# Antibody mutations against an Aliarcobacter winged helix-turn-helix protein

The target is a winged helix-turn-helix domain-containing protein from Aliarcobacter: MKSKRSKSQKAQIKEWLEDGLEIDFWKAVEYFKCRSLPQRVEELRKEGLKIKTKYEDGTRCATYYLEKEANAK

The starting antibody Fv, numbered sequentially along each chain, is: VH: EVQLVESGGGLVQPGGSLRLSCAASGFTFRDSEMNWVRQAPGKGLEWVSYILPGPSMKYYADSVKGRFTISRDNAKNSLYLQMNSLRAEDTAVYYCARKPGLKGGGRLNDDSDYWGQGTLVTVSS VL: DIVMTQSPLSLPVTPGEPASISCRSSQSLLFFNGINFLDWYLQKPGQSPQLLIYLASNRFSGVPDRFSGSGSGTDFTLKISRVEAEDVGVYYCMQSYDGRTFGQGTRLEIK

Structure prediction before any mutation:
Amino acid sequence: MKSKRSKSQKAQIKEWLEDGLEIDFWKAVEYFKCRSLPQRVEELRKEGLKIKTKYEDGTRCATYYLEKEANAK
Amino acid sequence: EVQLVESGGGLVQPGGSLRLSCAASGFTFRDSEMNWVRQAPGKGLEWVSYILPGPSMKYYADSVKGRFTISRDNAKNSLYLQMNSLRAEDTAVYYCARKPGLKGGGRLNDDSDYWGQGTLVTVSS
Amino acid sequence: DIVMTQSPLSLPVTPGEPASISCRSSQSLLFFNGINFLDWYLQKPGQSPQLLIYLASNRFSGVPDRFSGSGSGTDFTLKISRVEAEDVGVYYCMQSYDGRTFGQGTRLEIK
């Protein structure tokens, strides 16, 4: 039951990123019905998350992921 | 080829417990949304639960919330459904299903939509 | 919860003739980017369900051209331009806008 979740879209995206997963517009729409992924990412950056941006080959769609410490690489 | 094979069904008393398993192969399991869907004898399909690739993100139908727990083991390519406090209305064939993810432009991934063959759960005195 | 209502629930058809199945949702499935989160499935006798149409109008791989989906918002239609014997089974619409909800199913039979 999505409509009865206690977590905000920002919190869900944060949890996704902290699980080591990458997110783009389509995943944000599909899983969280998020309208403005760049805005949620900016809010999380202001909270201290080290979110990087990359662009997949041939796309204009940003993909966001957390920068990991050396032992994560 | 993609395969989903459910197991763990059987006869159980009301109030009892069962654990269903689904063994997956032929696709990148850890990147997939996984679902349990059930079908009572002679009835239509009913969604039960799904779990995202972020495995802490789990969702349940109201009819099973608090009694059923979905989980996944990405190392074993396995999906689970722990069913507690079973009731007669939980009697159904339980399907494991993979929902294809979206790509840019609203197209599906190359991955296929797949359902297992189902496992029967009967809750009866 | 989003309620999905199908009609008709039973659809006897003559082979070679068209068929049309309606699906209505209790709230809009249209996201602001133009996507409708509505899929169509077929469950043939004795088989597991299989995907036919995704996001209202996109035919899944391997699905014959005689199947088409249309509609937006709350009203959706699955059409079969020329029914064949292999099309027998129960058709379900499913929303994935908020949770997942199936319609009651439409049983298509050859008469």

All structures and binding effects here are computed predictions, not measurements.

1. What does heavy G106F do to the starting design? The predicted effect is neutral. Gly106, in CDR-H3, only grazes target Trp26, and the phenylalanine ring finds no lasting partner. The starting design remains the current lead.

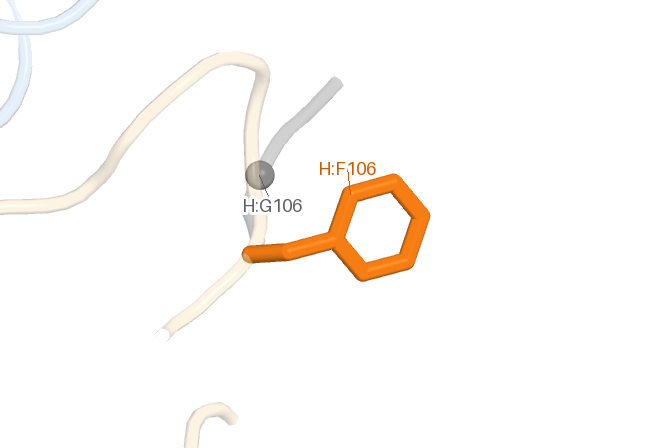
Heavy G106F, with the old binder overlaid on the new pose and no target residue near enough to draw; close-ups show old side chains gray, new ones orange and target residues blue. Throughout, dashed lines are the polar contacts of just the one model drawn; a bond that most other predictions lack is treated as absent in the text.

2. How does light F31L fare? It makes little predicted difference and is not kept. In CDR-L1, Phe31 lies against target Val29, Lys33 and Arg35, while the smaller leucine holds only Lys33. Other contacts come and go, and new ones from CDR-H2 to target Asp19 may offset the losses.

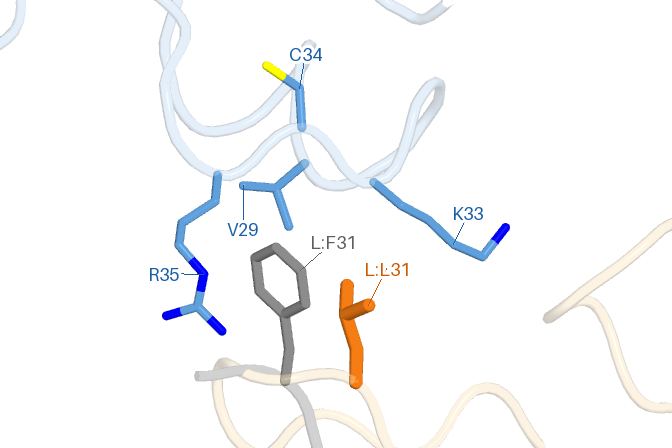
Light F31L beside target Val29, Lys33, Cys34 and Arg35.

3. What happens with heavy G106Q? The predicted effect is positive, and this mutant becomes the current lead. Glutamine makes no steady target contact, but the pose shifts. Heavy Lys99 and Arg107 form salt bridges with target Glu30, heavy Leu102 loses its backbone hydrogen bond to that residue, and heavy Pro53 reaches target Leu21. The benefit therefore seems indirect, perhaps from a reshaped loop.

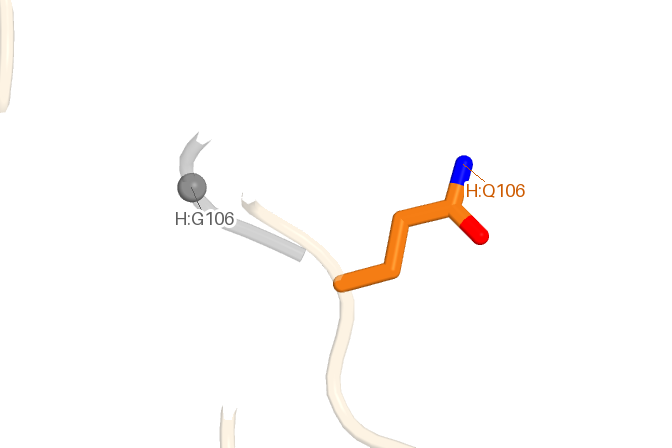
Heavy G106Q, with the old binder overlaid on the new pose and no target residue near enough to draw.

4. What about heavy G104S, in the same loop? Here the predicted effect is negative. Glycine and serine both just brush target Trp26, and heavy Leu102 even regains its hydrogen bond to target Glu30. The contacts do not explain the setback; the loop may need glycine's flexibility here.

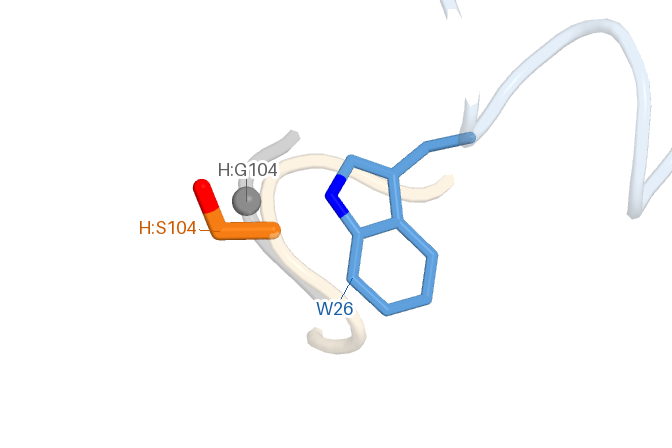
Heavy G104S near target Trp26.

5. How do heavy L102Y and R107Q act together? Their predicted effect is negative. Leu102 rests on target Trp26 and Glu30, which the larger tyrosine scarcely reaches, and uncharged glutamine gives up Arg107's salt bridge to Glu30. The pose shifts, and heavy Lys99 loses its bridge too. Lost charge pairing is a plausible cause, but neither mutation is tested alone.

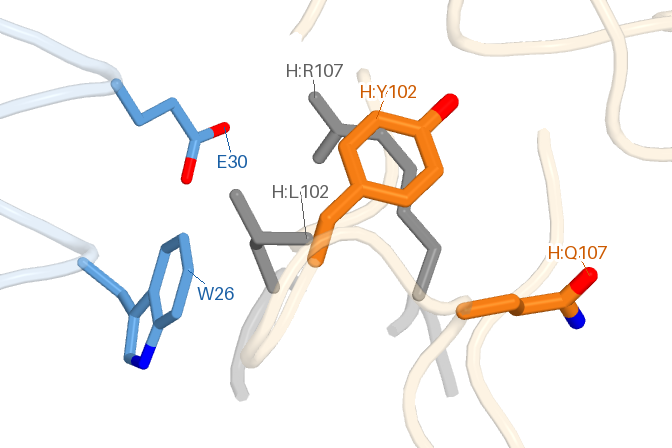
Heavy L102Y and R107Q with target Trp26 and Glu30.

6. What does heavy S56N change? The predicted effect is negligible, and the current lead stays. Ser56, in CDR-H2, donates a hydrogen bond to target Glu15, whereas asparagine makes only glancing contact. That bond appears dispensable.

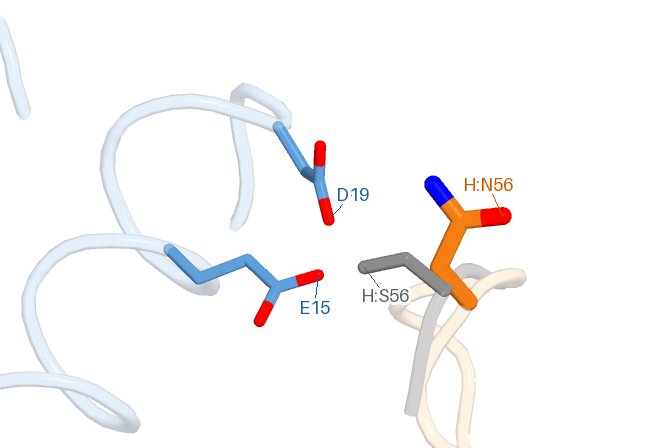
Heavy S56N near target Glu15 and Asp19.

7. What comes of pairing heavy G54L with light F32I? The predicted effect is positive, and both join the current lead. In CDR-H2, Gly54 hardly meets the target, while leucine settles against the helix bearing target Glu15, Trp16 and Asp19. In CDR-L1, isoleucine keeps Phe32's contact with target Arg35 and adds target Phe25. Heavy Pro53 leaves target Leu21. Both new side chains plausibly bury more nonpolar surface, but their shares cannot be separated.

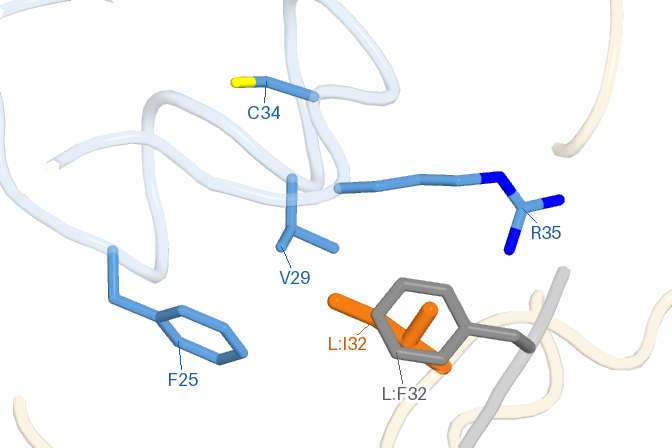
Light F32I among target Phe25, Val29, Cys34 and Arg35.

8. How do heavy L54I and S56F fare? Together they have a negative predicted effect. Isoleucine keeps target Glu15 and Trp16 but loses Asp19. Phenylalanine trades serine's hydrogen bond for packing against target Lys7, Gln12 and Glu15. Although heavy Arg30 gains a hydrogen bond to the Asp19 backbone, heavy Leu52 comes off Trp16 and heavy Met57 off Glu15. The new shapes may unsettle their neighbors.

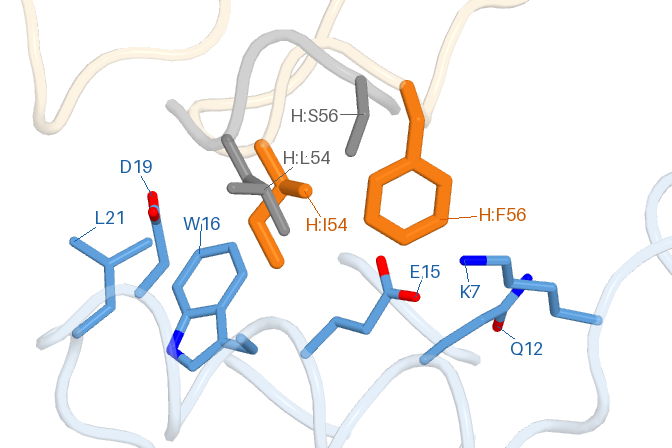
Heavy L54I and S56F with target Lys7, Gln12, Glu15, Trp16, Asp19 and Leu21.

9. What follows from heavy L54D with M57D? The predicted effect is strongly negative. Leu54 and Met57 together cover target Gln12, Glu15, Trp16, Asp19 and Phe32. The mutant cannot be placed reliably, so its contacts are unknown. Aspartates would probably suit this patch poorly, removing nonpolar cover and bringing negative charge near Glu15 and Asp19.

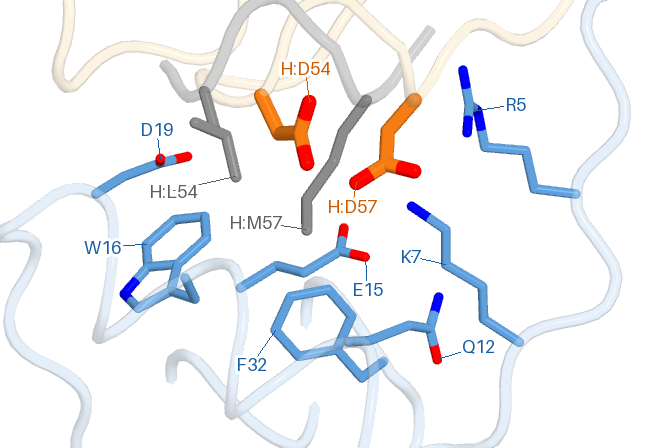
Heavy L54D and M57D with target residues including Gln12, Glu15, Trp16, Asp19 and Phe32.

10. What does light I35L do? Its predicted effect is neutral, so Ile35 stays. This CDR-L1 isoleucine touches target Phe25 and Trp26, and leucine retains only Trp26. A similarly sized hydrophobic side chain seems to serve about as well.

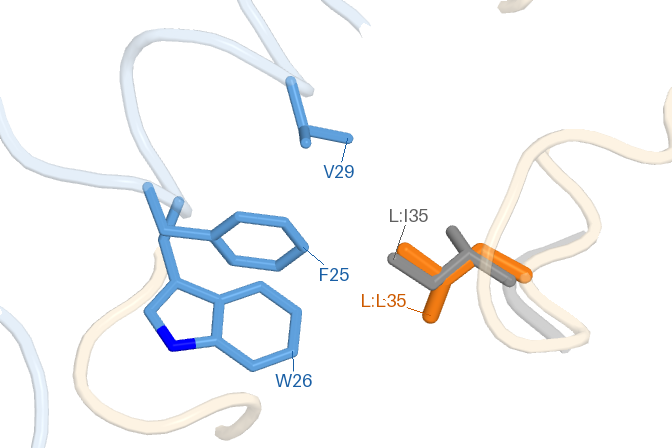
Light I35L beside target Phe25, Trp26 and Val29.

11. What happens with light Y97L and G99L, both in CDR-L3? The pair has a positive predicted effect and enters the current lead. Leu97 still lies along target Lys33 but lacks Tyr97's backbone hydrogen bond to it. Position 99 has no steady target contact before or after. These contacts leave the gain unexplained, and neither mutation can be credited alone.

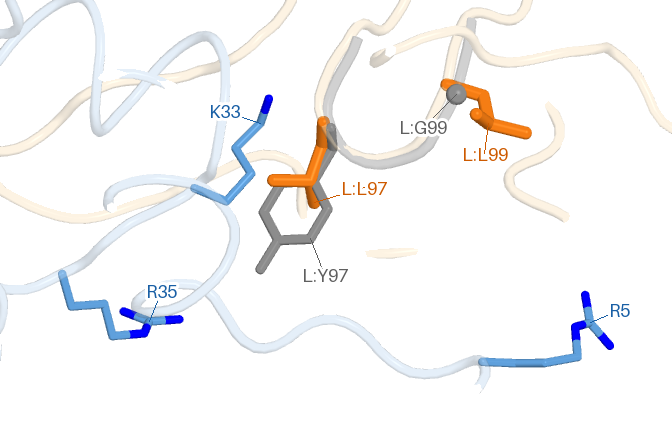
Light Y97L and G99L with target Arg5, Lys33 and Arg35.

12. How does heavy L54W compare? The predicted effect is sharply negative. Tryptophan keeps target Glu15 and Asp19 but loses leucine's contact with Trp16. Heavy Pro53 also parts from target Tyr31, and heavy Met57 from Glu15. The indole is probably too bulky for the space leucine fills.

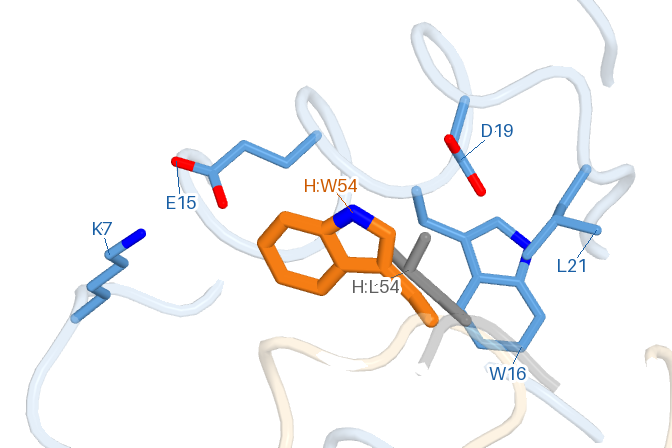
Heavy L54W with target Lys7, Glu15, Trp16, Asp19 and Leu21.

13. What do heavy M57T and light F37L do together? They have a large negative predicted effect. Long, flexible Met57 spans target Gln12, Glu15, Trp16 and Phe32, while short threonine only skims Phe32. In CDR-L1, Phe37 covers target Val29, Glu30 and Lys33, but leucine holds just Lys33. Light Ile32 also loses Val29, and light Arg100 comes near the like-charged Lys33. Thinner packing on either chain could be responsible.

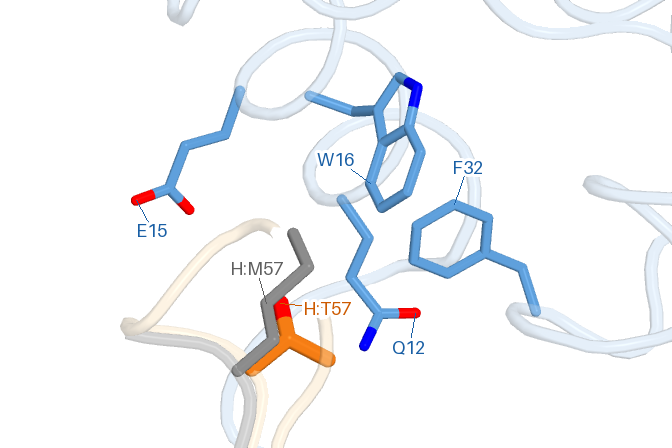
Heavy M57T with target Gln12, Glu15, Trp16 and Phe32.

14. What about light F37M alone? The predicted effect is negative. Methionine makes only faint contact with target Val29 and Lys33 and misses Glu30, while light Asn33 loses target Phe25. A flexible hydrophobic chain apparently cannot replace the ring's broad, flat face.

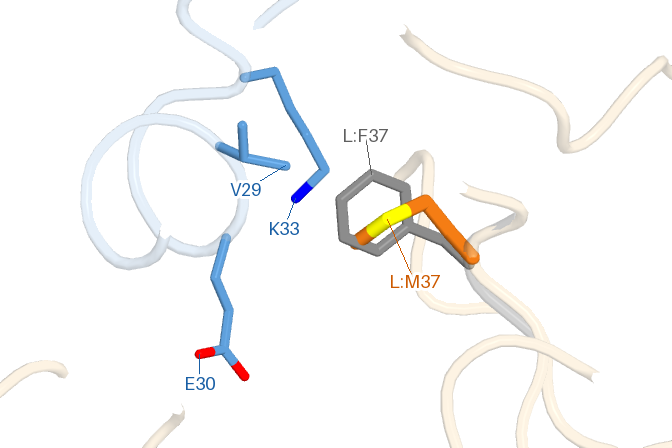
Light F37M beside target Val29, Glu30 and Lys33.

15. How does heavy G105N fare with light F37G? The predicted effect is strongly negative. Gly105, in CDR-H3, grazes target Trp26, while asparagine has no steady partner. Glycine at light 37 gives up all the ring's contacts. The pose shifts, taking light Phe31 off target Lys33 and Cys34 and moving heavy Pro53 from target Tyr31 to Leu21. Losing the ring is a likely cause, though G105N may contribute.

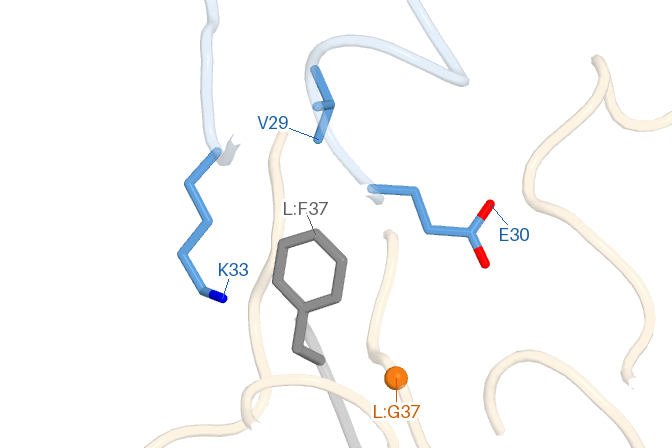
Light F37G with target Val29, Glu30 and Lys33.

16. What does light F31N do? Its predicted effect is negative. Phe31 now lies across target Val29, Lys33, Cys34 and Arg35, whereas asparagine merely brushes Val29. Neighboring light Ile32 also loses target Phe25 and Val29. Since leucine was tolerated here in the starting design, nonpolar bulk may matter more than aromaticity.

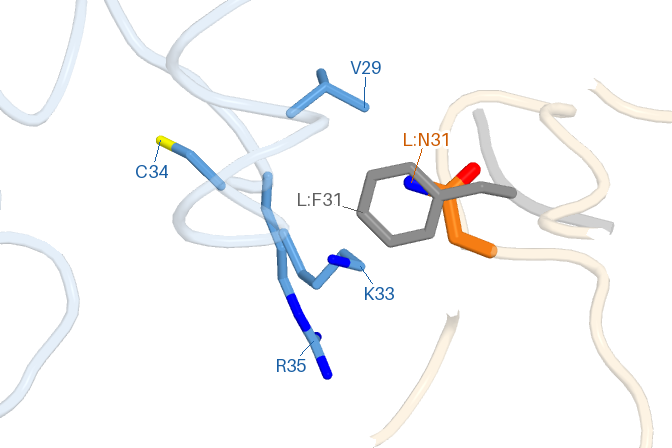
Light F31N beside target Val29, Lys33, Cys34 and Arg35.

17. What comes of light I32L with I35Y? The combined predicted effect is negative. Leu32 keeps target Phe25 and Arg35 but loses Val29, while Tyr35 meets target Phe25 and Trp26 as isoleucine did. Light Asn33 leaves Phe25, and light Ser96 loses its backbone hydrogen bond to target Lys33. Either altered branching or added bulk may disturb the loop's fit.

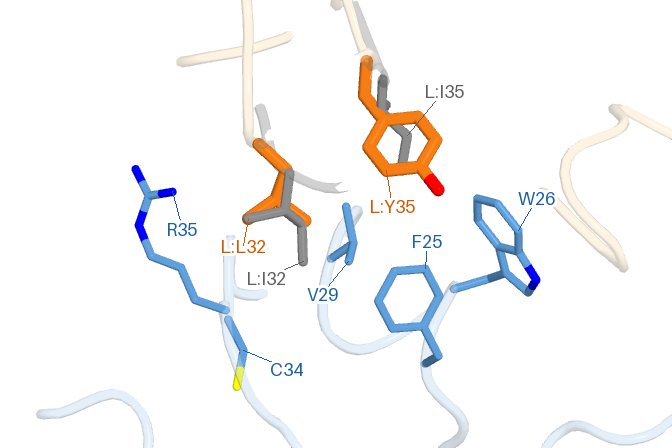
Light I32L and I35Y with target Phe25, Trp26, Val29, Cys34 and Arg35.

The best design is mutant 11, which carries heavy G54L and G106Q with light F32I, Y97L and G99L. It is predicted to bind far better than the starting design, and its interface is modelled with confidence.

Its sequence is: VH: EVQLVESGGGLVQPGGSLRLSCAASGFTFRDSEMNWVRQAPGKGLEWVSYILPLPSMKYYADSVKGRFTISRDNAKNSLYLQMNSLRAEDTAVYYCARKPGLKGGQRLNDDSDYWGQGTLVTVSS VL: DIVMTQSPLSLPVTPGEPASISCRSSQSLLFINGINFLDWYLQKPGQSPQLLIYLASNRFSGVPDRFSGSGSGTDFTLKISRVEAEDVGVYYCMQSLDLRTFGQGTRLEIK

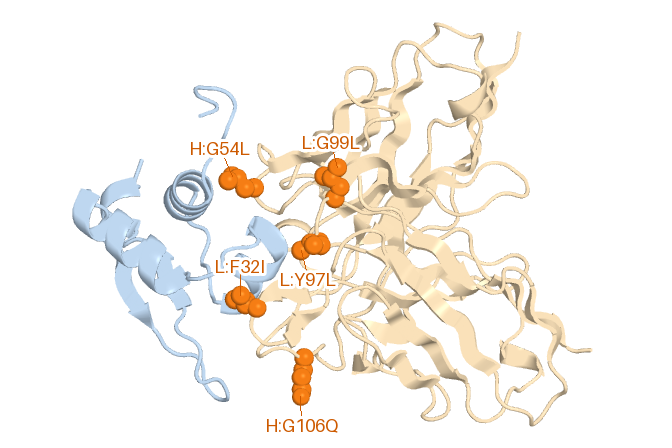
The whole final complex, with the target pale blue, the binder pale orange and side chains that differ from the start as orange spheres.

For this target, the predictions favor closely fitted nonpolar side chains on two patches. Around target Trp16, heavy Leu52, Pro53, Leu54 and Met57 carry the interface, with a medium-sized aliphatic side chain at 54 and a long, flexible one at 57. Across target Phe25, Trp26, Val29 and Lys33 to Arg35, the predictions favor an aromatic ring at light 37, nonpolar bulk at light 31, and aliphatic side chains at light 32 and 35. Light Ser96 and Leu97 add a backbone hydrogen bond and packing at target Lys33.

In CDR-H3, they favor glycine at 104 and glutamine at 106, alongside Leu102 against target Trp26. Positive charge appears to suit the target's glutamates: in the final model heavy Lys99 pairs with Glu30 and heavy Lys103 with Glu56, though neither lysine is tested by mutation.

The predictions argue against tryptophan at heavy 54, aspartates together at heavy 54 and 57, a small polar side chain at light 31, and removing the ring at light 37.